# Side-chain changes in a nanobody against a DksA/TraR zinc finger protein

Target sequence: MRTRLVADLQSARDLEEKIRLEIAAGIESRRGSSNDEVDDPEGSNTAFEGAQSRAMLDQTSRHAQEISIALVRLDEGTYGTCSSCGGGIATGRLEARPSTEHCISCAA

Starting nanobody sequence: EVQLVESGGGLVQPGRSLTLSCAASGFTFRGSLMGWYRQAPGKQRELVALIINIQKHYADSVKGRFTISRDNAKNSIYLQMNSLRPEDTALYYCAKIDVIPTNGRAELVYYWGQGTQVTVSS

Structure prediction before any mutation:
Amino acid sequence: MRTRLVADLQSARDLEEKIRLEIAAGIESRRGSSNDEVDDPEGSNTAFEGAQSRAMLDQTSRHAQEISIALVRLDEGTYGTCSSCGGGIATGRLEARPSTEHCISCAA
Amino acid sequence: EVQLVESGGGLVQPGRSLTLSCAASGFTFRGSLMGWYRQAPGKQRELVALIINIQKHYADSVKGRFTISRDNAKNSIYLQMNSLRPEDTALYYCAKIDVIPTNGRAELVYYWGQGTQVTVSS
Repeated sequence: MRTRLVADLQSARDLEEKIRLEIAAGIESRRGSSNDEVDDPEGSNTAFEGAQSRAMLDQTSRHAQEISIALVRLDEGTYGTCSSCGGGIATGRLEARPSTEHCISCAA
Repeated sequence: EVQLVESGGGLVQPGRSLTLSCAASGFTFRGSLMGWYRQAPGKQRELVALIINIQKHYADSVKGRFTISRDNAKNSIYLQMNSLRPEDTALYYCAKIDVIPTNGRAELVYYWGQGTQVTVSS
């Protein structure tokens, strides 16, 4: 699980950076090209795309944070143990969601 | 050079509260994984709480009584300790934890402060 958590963390960090660059590029494009005389409803697509990019960044950042905490839990010896009940987390659940802190019963 | 300076420890009666502070320098503070650990006499150092950005994690023994927080403007993290018990008596350490990818493995590198003593006694 450690090797997978490391790979997932690196992928999440790479995606975060990519999204941040896309958001920055979008801001610069608006500053360089528009005094914002929007007479086309399709102009709001750019604002919508910006909101989607920020939502994706938030989701990706939360995922990276969860992985970082999971790696510390590996060092502490509590990885794979449910934070709520103290029982083991099923192997299949850990394979599907490596950073989970809760067994399926407690995740509800 | 990473430097972590804890403060706010002291002698308090059971049931009282304390707030620990950790001032950090020598690294990019925003987004860093930080936490509080403690070491009681004769015991190994144990995790108390972690924070990265807004995400937090607590050891079971302190959940509901302790709150970790961070202030990026002051480069500081805090530990609010409520309903203190004699069992909370320990040397409390601020920690910075780097997760460093190394050849497909993660290395966790811990940086520690000097610690601040909390003593809970009648």

The target is a zinc finger DksA/TraR C4-type domain-containing protein from Micrococcales, or possibly one domain of it. The site is mostly helical, taking in target residues around L9 and R13 and the stretch from R62 to E76. The 122-residue nanobody meets it mainly through its binding loops, CDR1, CDR2 and CDR3. Residues are numbered sequentially along each chain, not by an antibody scheme.

Every structure and binding outcome here comes from computation rather than experiment. Each variant is made from, and compared with, the best design so far, called the parent.

## R to E at position 105

Does this change strengthen or weaken the complex? It is predicted to weaken it. In the parent, R105 of CDR3 only grazes target V6, yet with glutamate the binder has no reliable placement. The charge reversal may matter, but so light a contact does not explain the result.

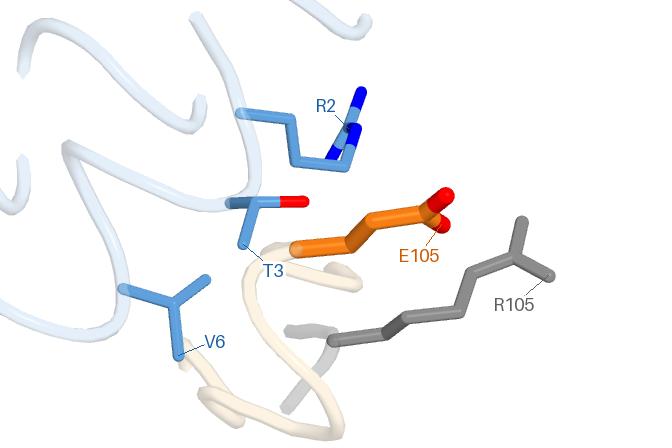
R to E at position 105 is overlaid on the parent's pose near target R2, T3 and V6, with the old side chain gray, the new one orange and target residues blue. Dashes in these pictures mark polar contacts in a single prediction; the text counts only contacts that most of the models share.

## L to S at position 108

Is this change favourable or unfavourable for binding? Unfavourable, by prediction. L108 in CDR3 rests against target V72 and D75, and the serine variant finds no dependable pose. A small polar side chain probably cannot cover the valine as leucine does.

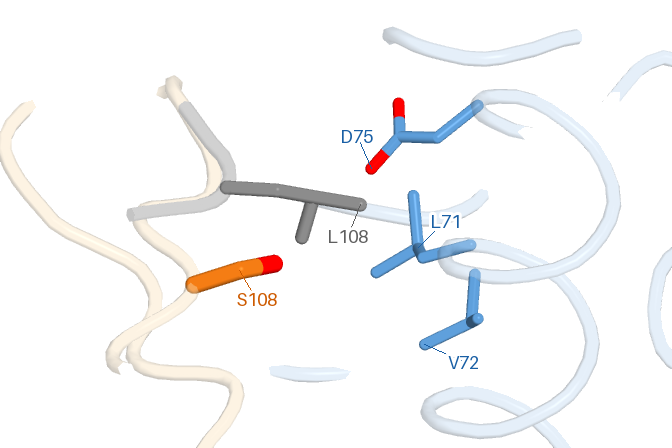
L to S at position 108 is shown with target L71, V72 and D75.

## R to M at position 105

How does this change rate for binding? Harmful, the prediction suggests. Methionine keeps much of arginine's length without its charge, but the complex again becomes uncertain. The faint contact between R105 and target V6 offers no clear reason.

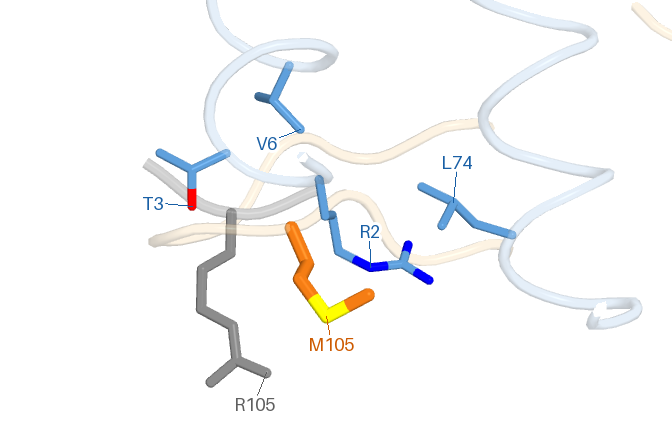
R to M at position 105 is overlaid on the parent's pose near target R2, T3, V6 and L74.

## Q to H at position 55

If the parent acquires this change, which way does binding move? It is expected to move downward. Q55 in CDR2 hydrogen-bonds to the backbone of target R62, whereas the histidine variant cannot be placed with assurance. A stiff ring may be unable to put its polar atoms where the flexible amide does.

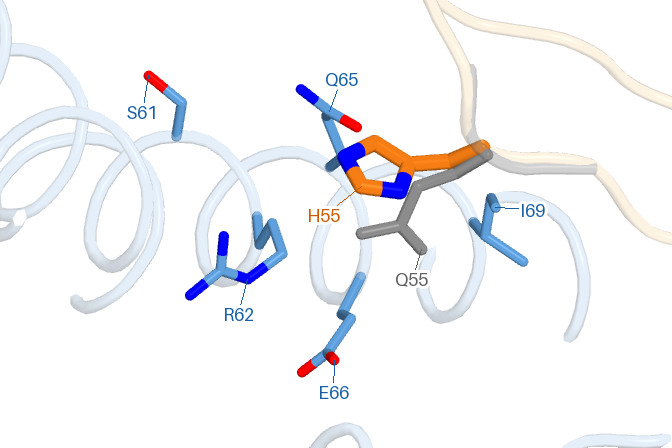
Q to H at position 55 is overlaid on the parent's pose near target R62, Q65 and E66.

## Q to F at position 55

What does this change do to target engagement? Weaker engagement is predicted. The phenylalanine side chain cannot replace the hydrogen bond to target R62, and no convincing pose emerges. Together with histidine, this suggests that the position suits a slender polar side chain better than a ring.

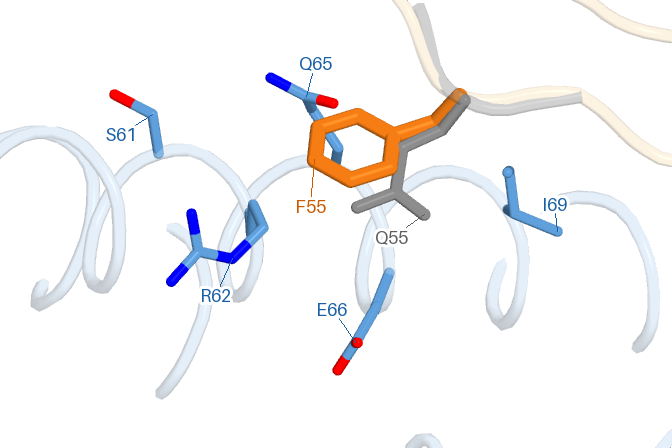
Q to F at position 55 is overlaid on the parent's pose near target R62, Q65 and I69.

## A to M at position 106

Would this change be a step backward? No, in the model it is more like standing still, and the parent stays. A106 in CDR3 touches target L71, while M106 meets target I23 and R54 in a different pose. The tie therefore does not show that methionine fits the original site.

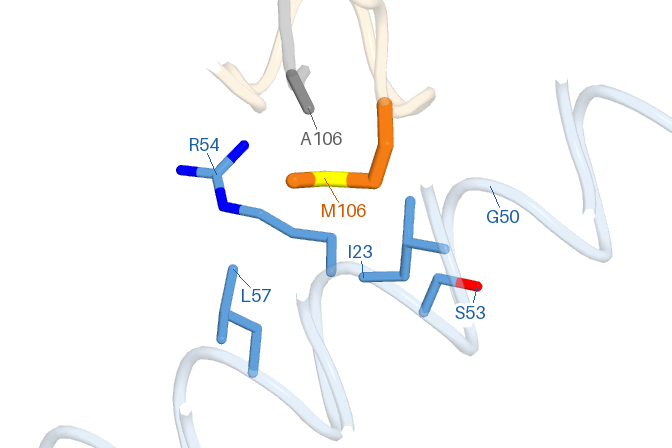
A to M at position 106 is shown, binders superposed, with target I23, S53 and R54.

## G to T at position 31

Does this change strengthen or weaken the complex? It is predicted to strengthen it, and the variant becomes the parent. Neither residue at this CDR1 position keeps contact with the target. Elsewhere, binder Q55 gains a hydrogen bond to target Q65, while binder N53 loses its contact with that residue. Threonine restricts the backbone more than glycine, so the benefit may come indirectly, through loop shape.

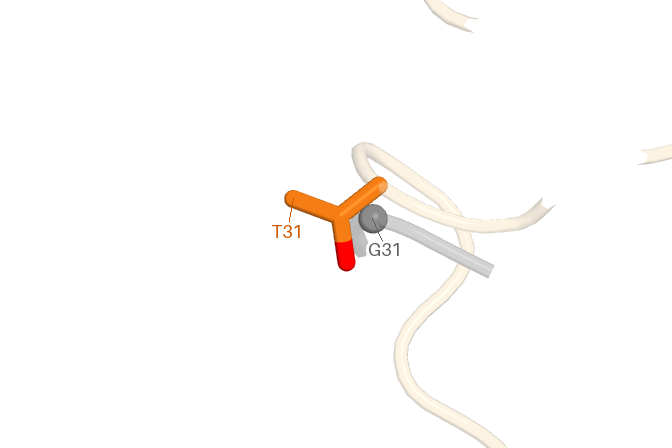
G to T at position 31 is shown, with no target residue near enough to draw.

## L to W at position 50 and I to Y at position 52

Is this pair favourable or unfavourable for binding? It is computed to be unfavourable. In the parent's CDR2, L50 lies against target V72, and I52 against target Q65 and I69. With both aromatics, the binder has no settled position. The rings may crowd the helix, though neither can be blamed separately.

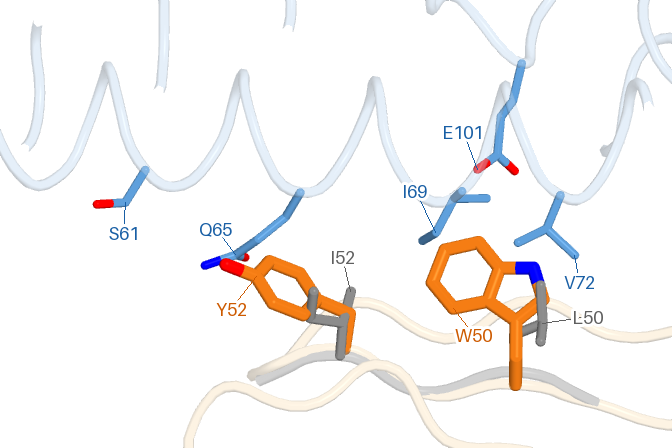
L to W at position 50 and I to Y at position 52 are overlaid on the parent's pose near target Q65, I69 and V72.

## P to I at position 101

How does this change rate for binding? Beneficial, by prediction, and it is carried forward. P101 in CDR3 contacts target Q10, and isoleucine keeps that contact while also reaching target V6 and L9. Its branched hydrocarbon chain probably covers this nonpolar patch more fully than the compact proline ring.

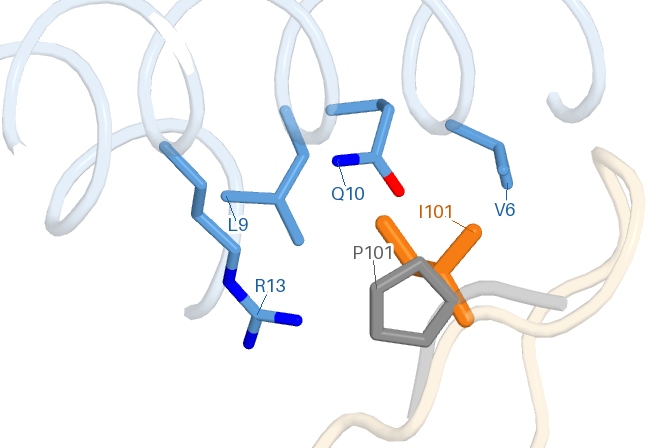
P to I at position 101 is shown with target V6, L9, Q10 and R13.

## I to M at position 101 and L to Y at position 108

If the parent acquires both changes, which way does binding move? Sharply downward, in the model. Binder I101 covers target V6, L9 and Q10, and binder L108 covers target L71, V72 and D75, but the variant has no trustworthy pose. Given the serine result, position 108 may need a medium-sized nonpolar residue, although the methionine could also be responsible here.

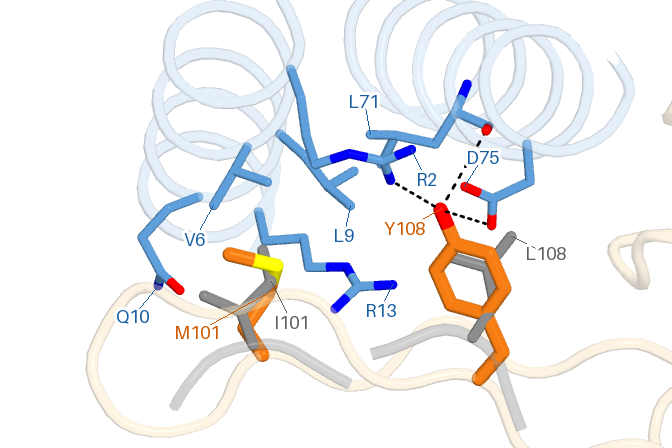
I to M at position 101 and L to Y at position 108 are shown with target V6, L9, Q10, L71 and D75.

## S to A at position 32

What does this change do to target engagement? Little difference is predicted, so serine stays. Neither side chain at this CDR1 position makes a lasting target contact, which may be why the hydroxyl is dispensable.

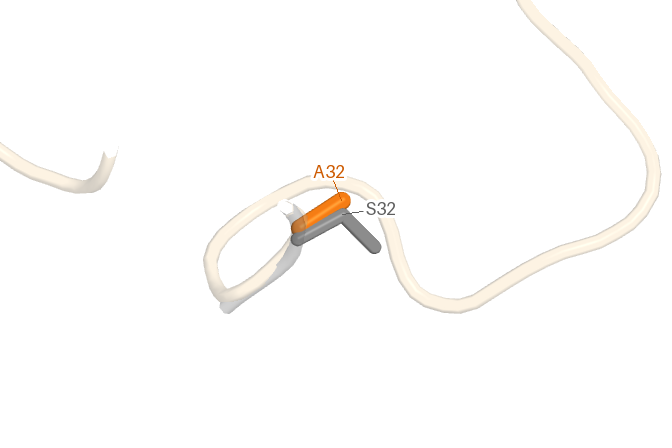
S to A at position 32 is shown, with no target residue in drawing range.

## H to R at position 57 and I to Y at position 101

Would this pair be a step backward? Yes, predicted binding worsens. H57 in CDR2 lies against target I69 and R73 and hydrogen-bonds to target E101, while binder I101 covers the patch around target L9.

The variant docks differently: R57 touches target L21, and Y101 leans on target R54 and L57, with hydrogen bonds to target S53 and the R54 backbone. These contacts apparently fail to make up for the original fit, though each change's share is unknown.

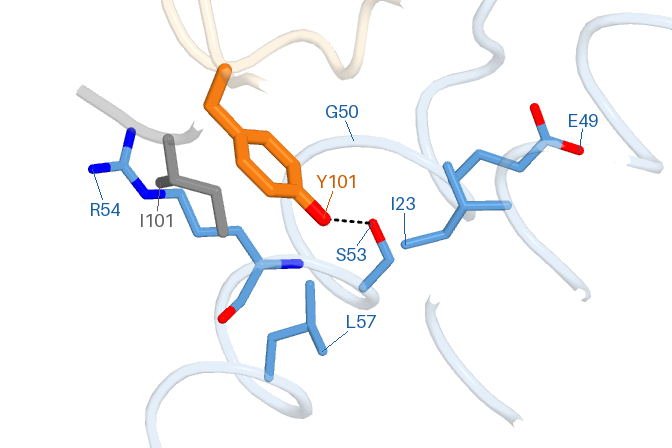
I to Y at position 101 is shown, binders superposed, with target S53, R54 and L57.

## L to M at position 50

Does this change strengthen or weaken the complex? It is predicted to weaken it greatly. L50 sits against target V72, but methionine holds no consistent contact. The pose shifts, binder Q55 loses its hydrogen bonds to target R62 and Q65, and binder H57 leaves target I69. Leucine's branched shape seems to seat CDR2 in a way that hydrophobicity alone does not.

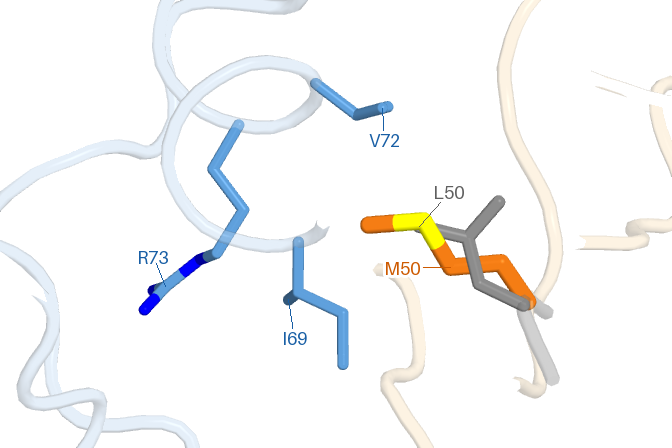
L to M at position 50 is shown with target I69, V72 and R73.

## L to F at position 33 and V to I at position 99

Is this pair favourable or unfavourable for binding? Favourable in the prediction, and both changes enter the parent. In CDR1, L33 touches target S68, while phenylalanine extends to target I69 and V72 as well. In CDR3, I99 keeps valine's contact with target L9 and its backbone hydrogen bond to target R13, and adds target S68 and L71. Both larger side chains plausibly fill spare room against the helices, but neither can be credited alone.

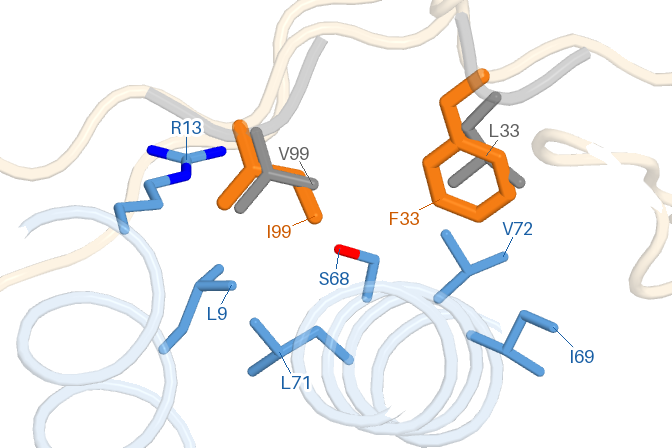
L to F at position 33 and V to I at position 99 are shown with target L9, R13, S68, I69, L71 and V72.

## K to I at position 56

How does this change rate for binding? It is expected to be neutral, and lysine stays. Although its CDR2 neighbours engage the target, position 56 makes no sustained contact with either side chain, so the added nonpolar surface probably has nothing to cover.

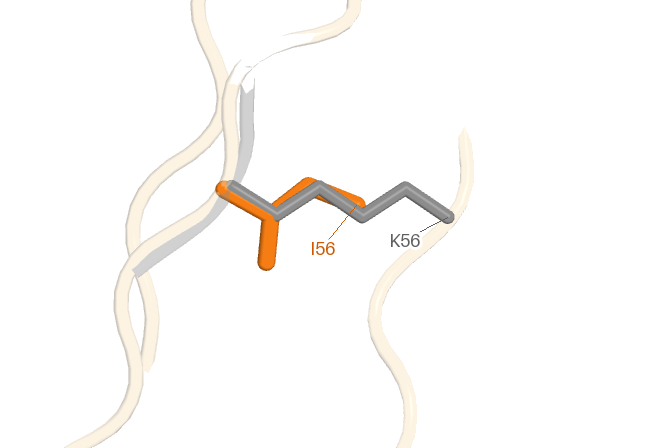
K to I at position 56 is shown, with no target residue close enough to appear.

## R to M at position 105 in the current parent

If the parent acquires this change, which way does binding move? Predicted binding stays about flat, so arginine is kept. Both side chains merely brush target V6, though in the variant binder Y110 loses its hydrogen bond to target D75. The same change is predicted to harm the starting design, so the improved interface may be more tolerant of it.

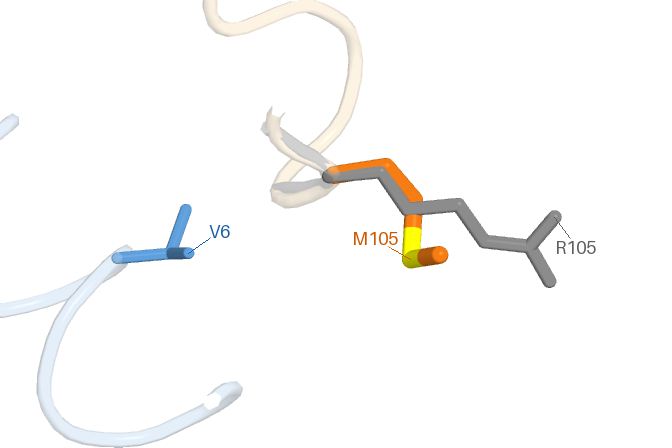
R to M at position 105 is shown with target V6.

## The resulting design and what the target wants

The best design overall carries G to T at position 31, L to F at position 33, V to I at position 99 and P to I at position 101. Its predicted binding is far better than that of the start, and its interface is modelled with moderate confidence.

Its sequence: EVQLVESGGGLVQPGRSLTLSCAASGFTFRTSFMGWYRQAPGKQRELVALIINIQKHYADSVKGRFTISRDNAKNSIYLQMNSLRPEDTALYYCAKIDIIITNGRAELVYYWGQGTQVTVSS

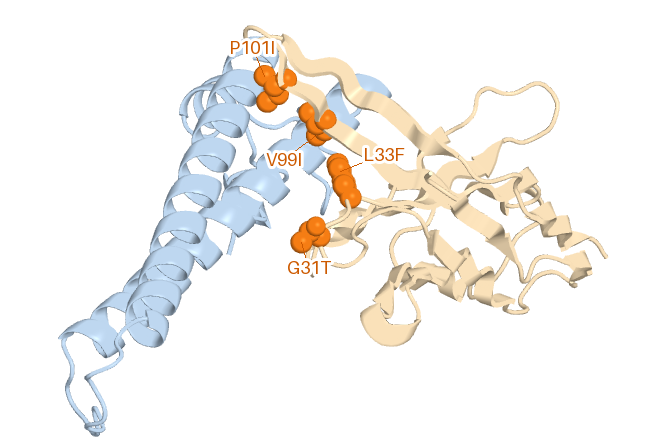
The whole complex is shown with the target pale blue, the binder pale orange and the side chains that differ from the start as orange spheres.

The predictions favour a closely fitted nonpolar core. Binder F33, L50, I52, I97 and L108 cover the target helix around I69, L71 and V72. Isoleucine at binder position 99 bridges that helix and target L9, while isoleucine at 101 covers target V6, L9 and Q10.

Around this core, they favour keeping polar partners: binder Q55 for target Q65 and the R62 backbone, binder H57 for target E101, and, less decisively, binder Y110 for target D75. Threonine at binder position 31 appears to help without direct contact.

They argue against rings at binder position 55, serine at 108, methionine at 50, and paired large aromatics at 50 and 52. Both double changes that replace I101 also fare worse, and arginine remains the safest residue tried at 105. Extra bulk is favoured where it extends existing contacts while the binder keeps its pose.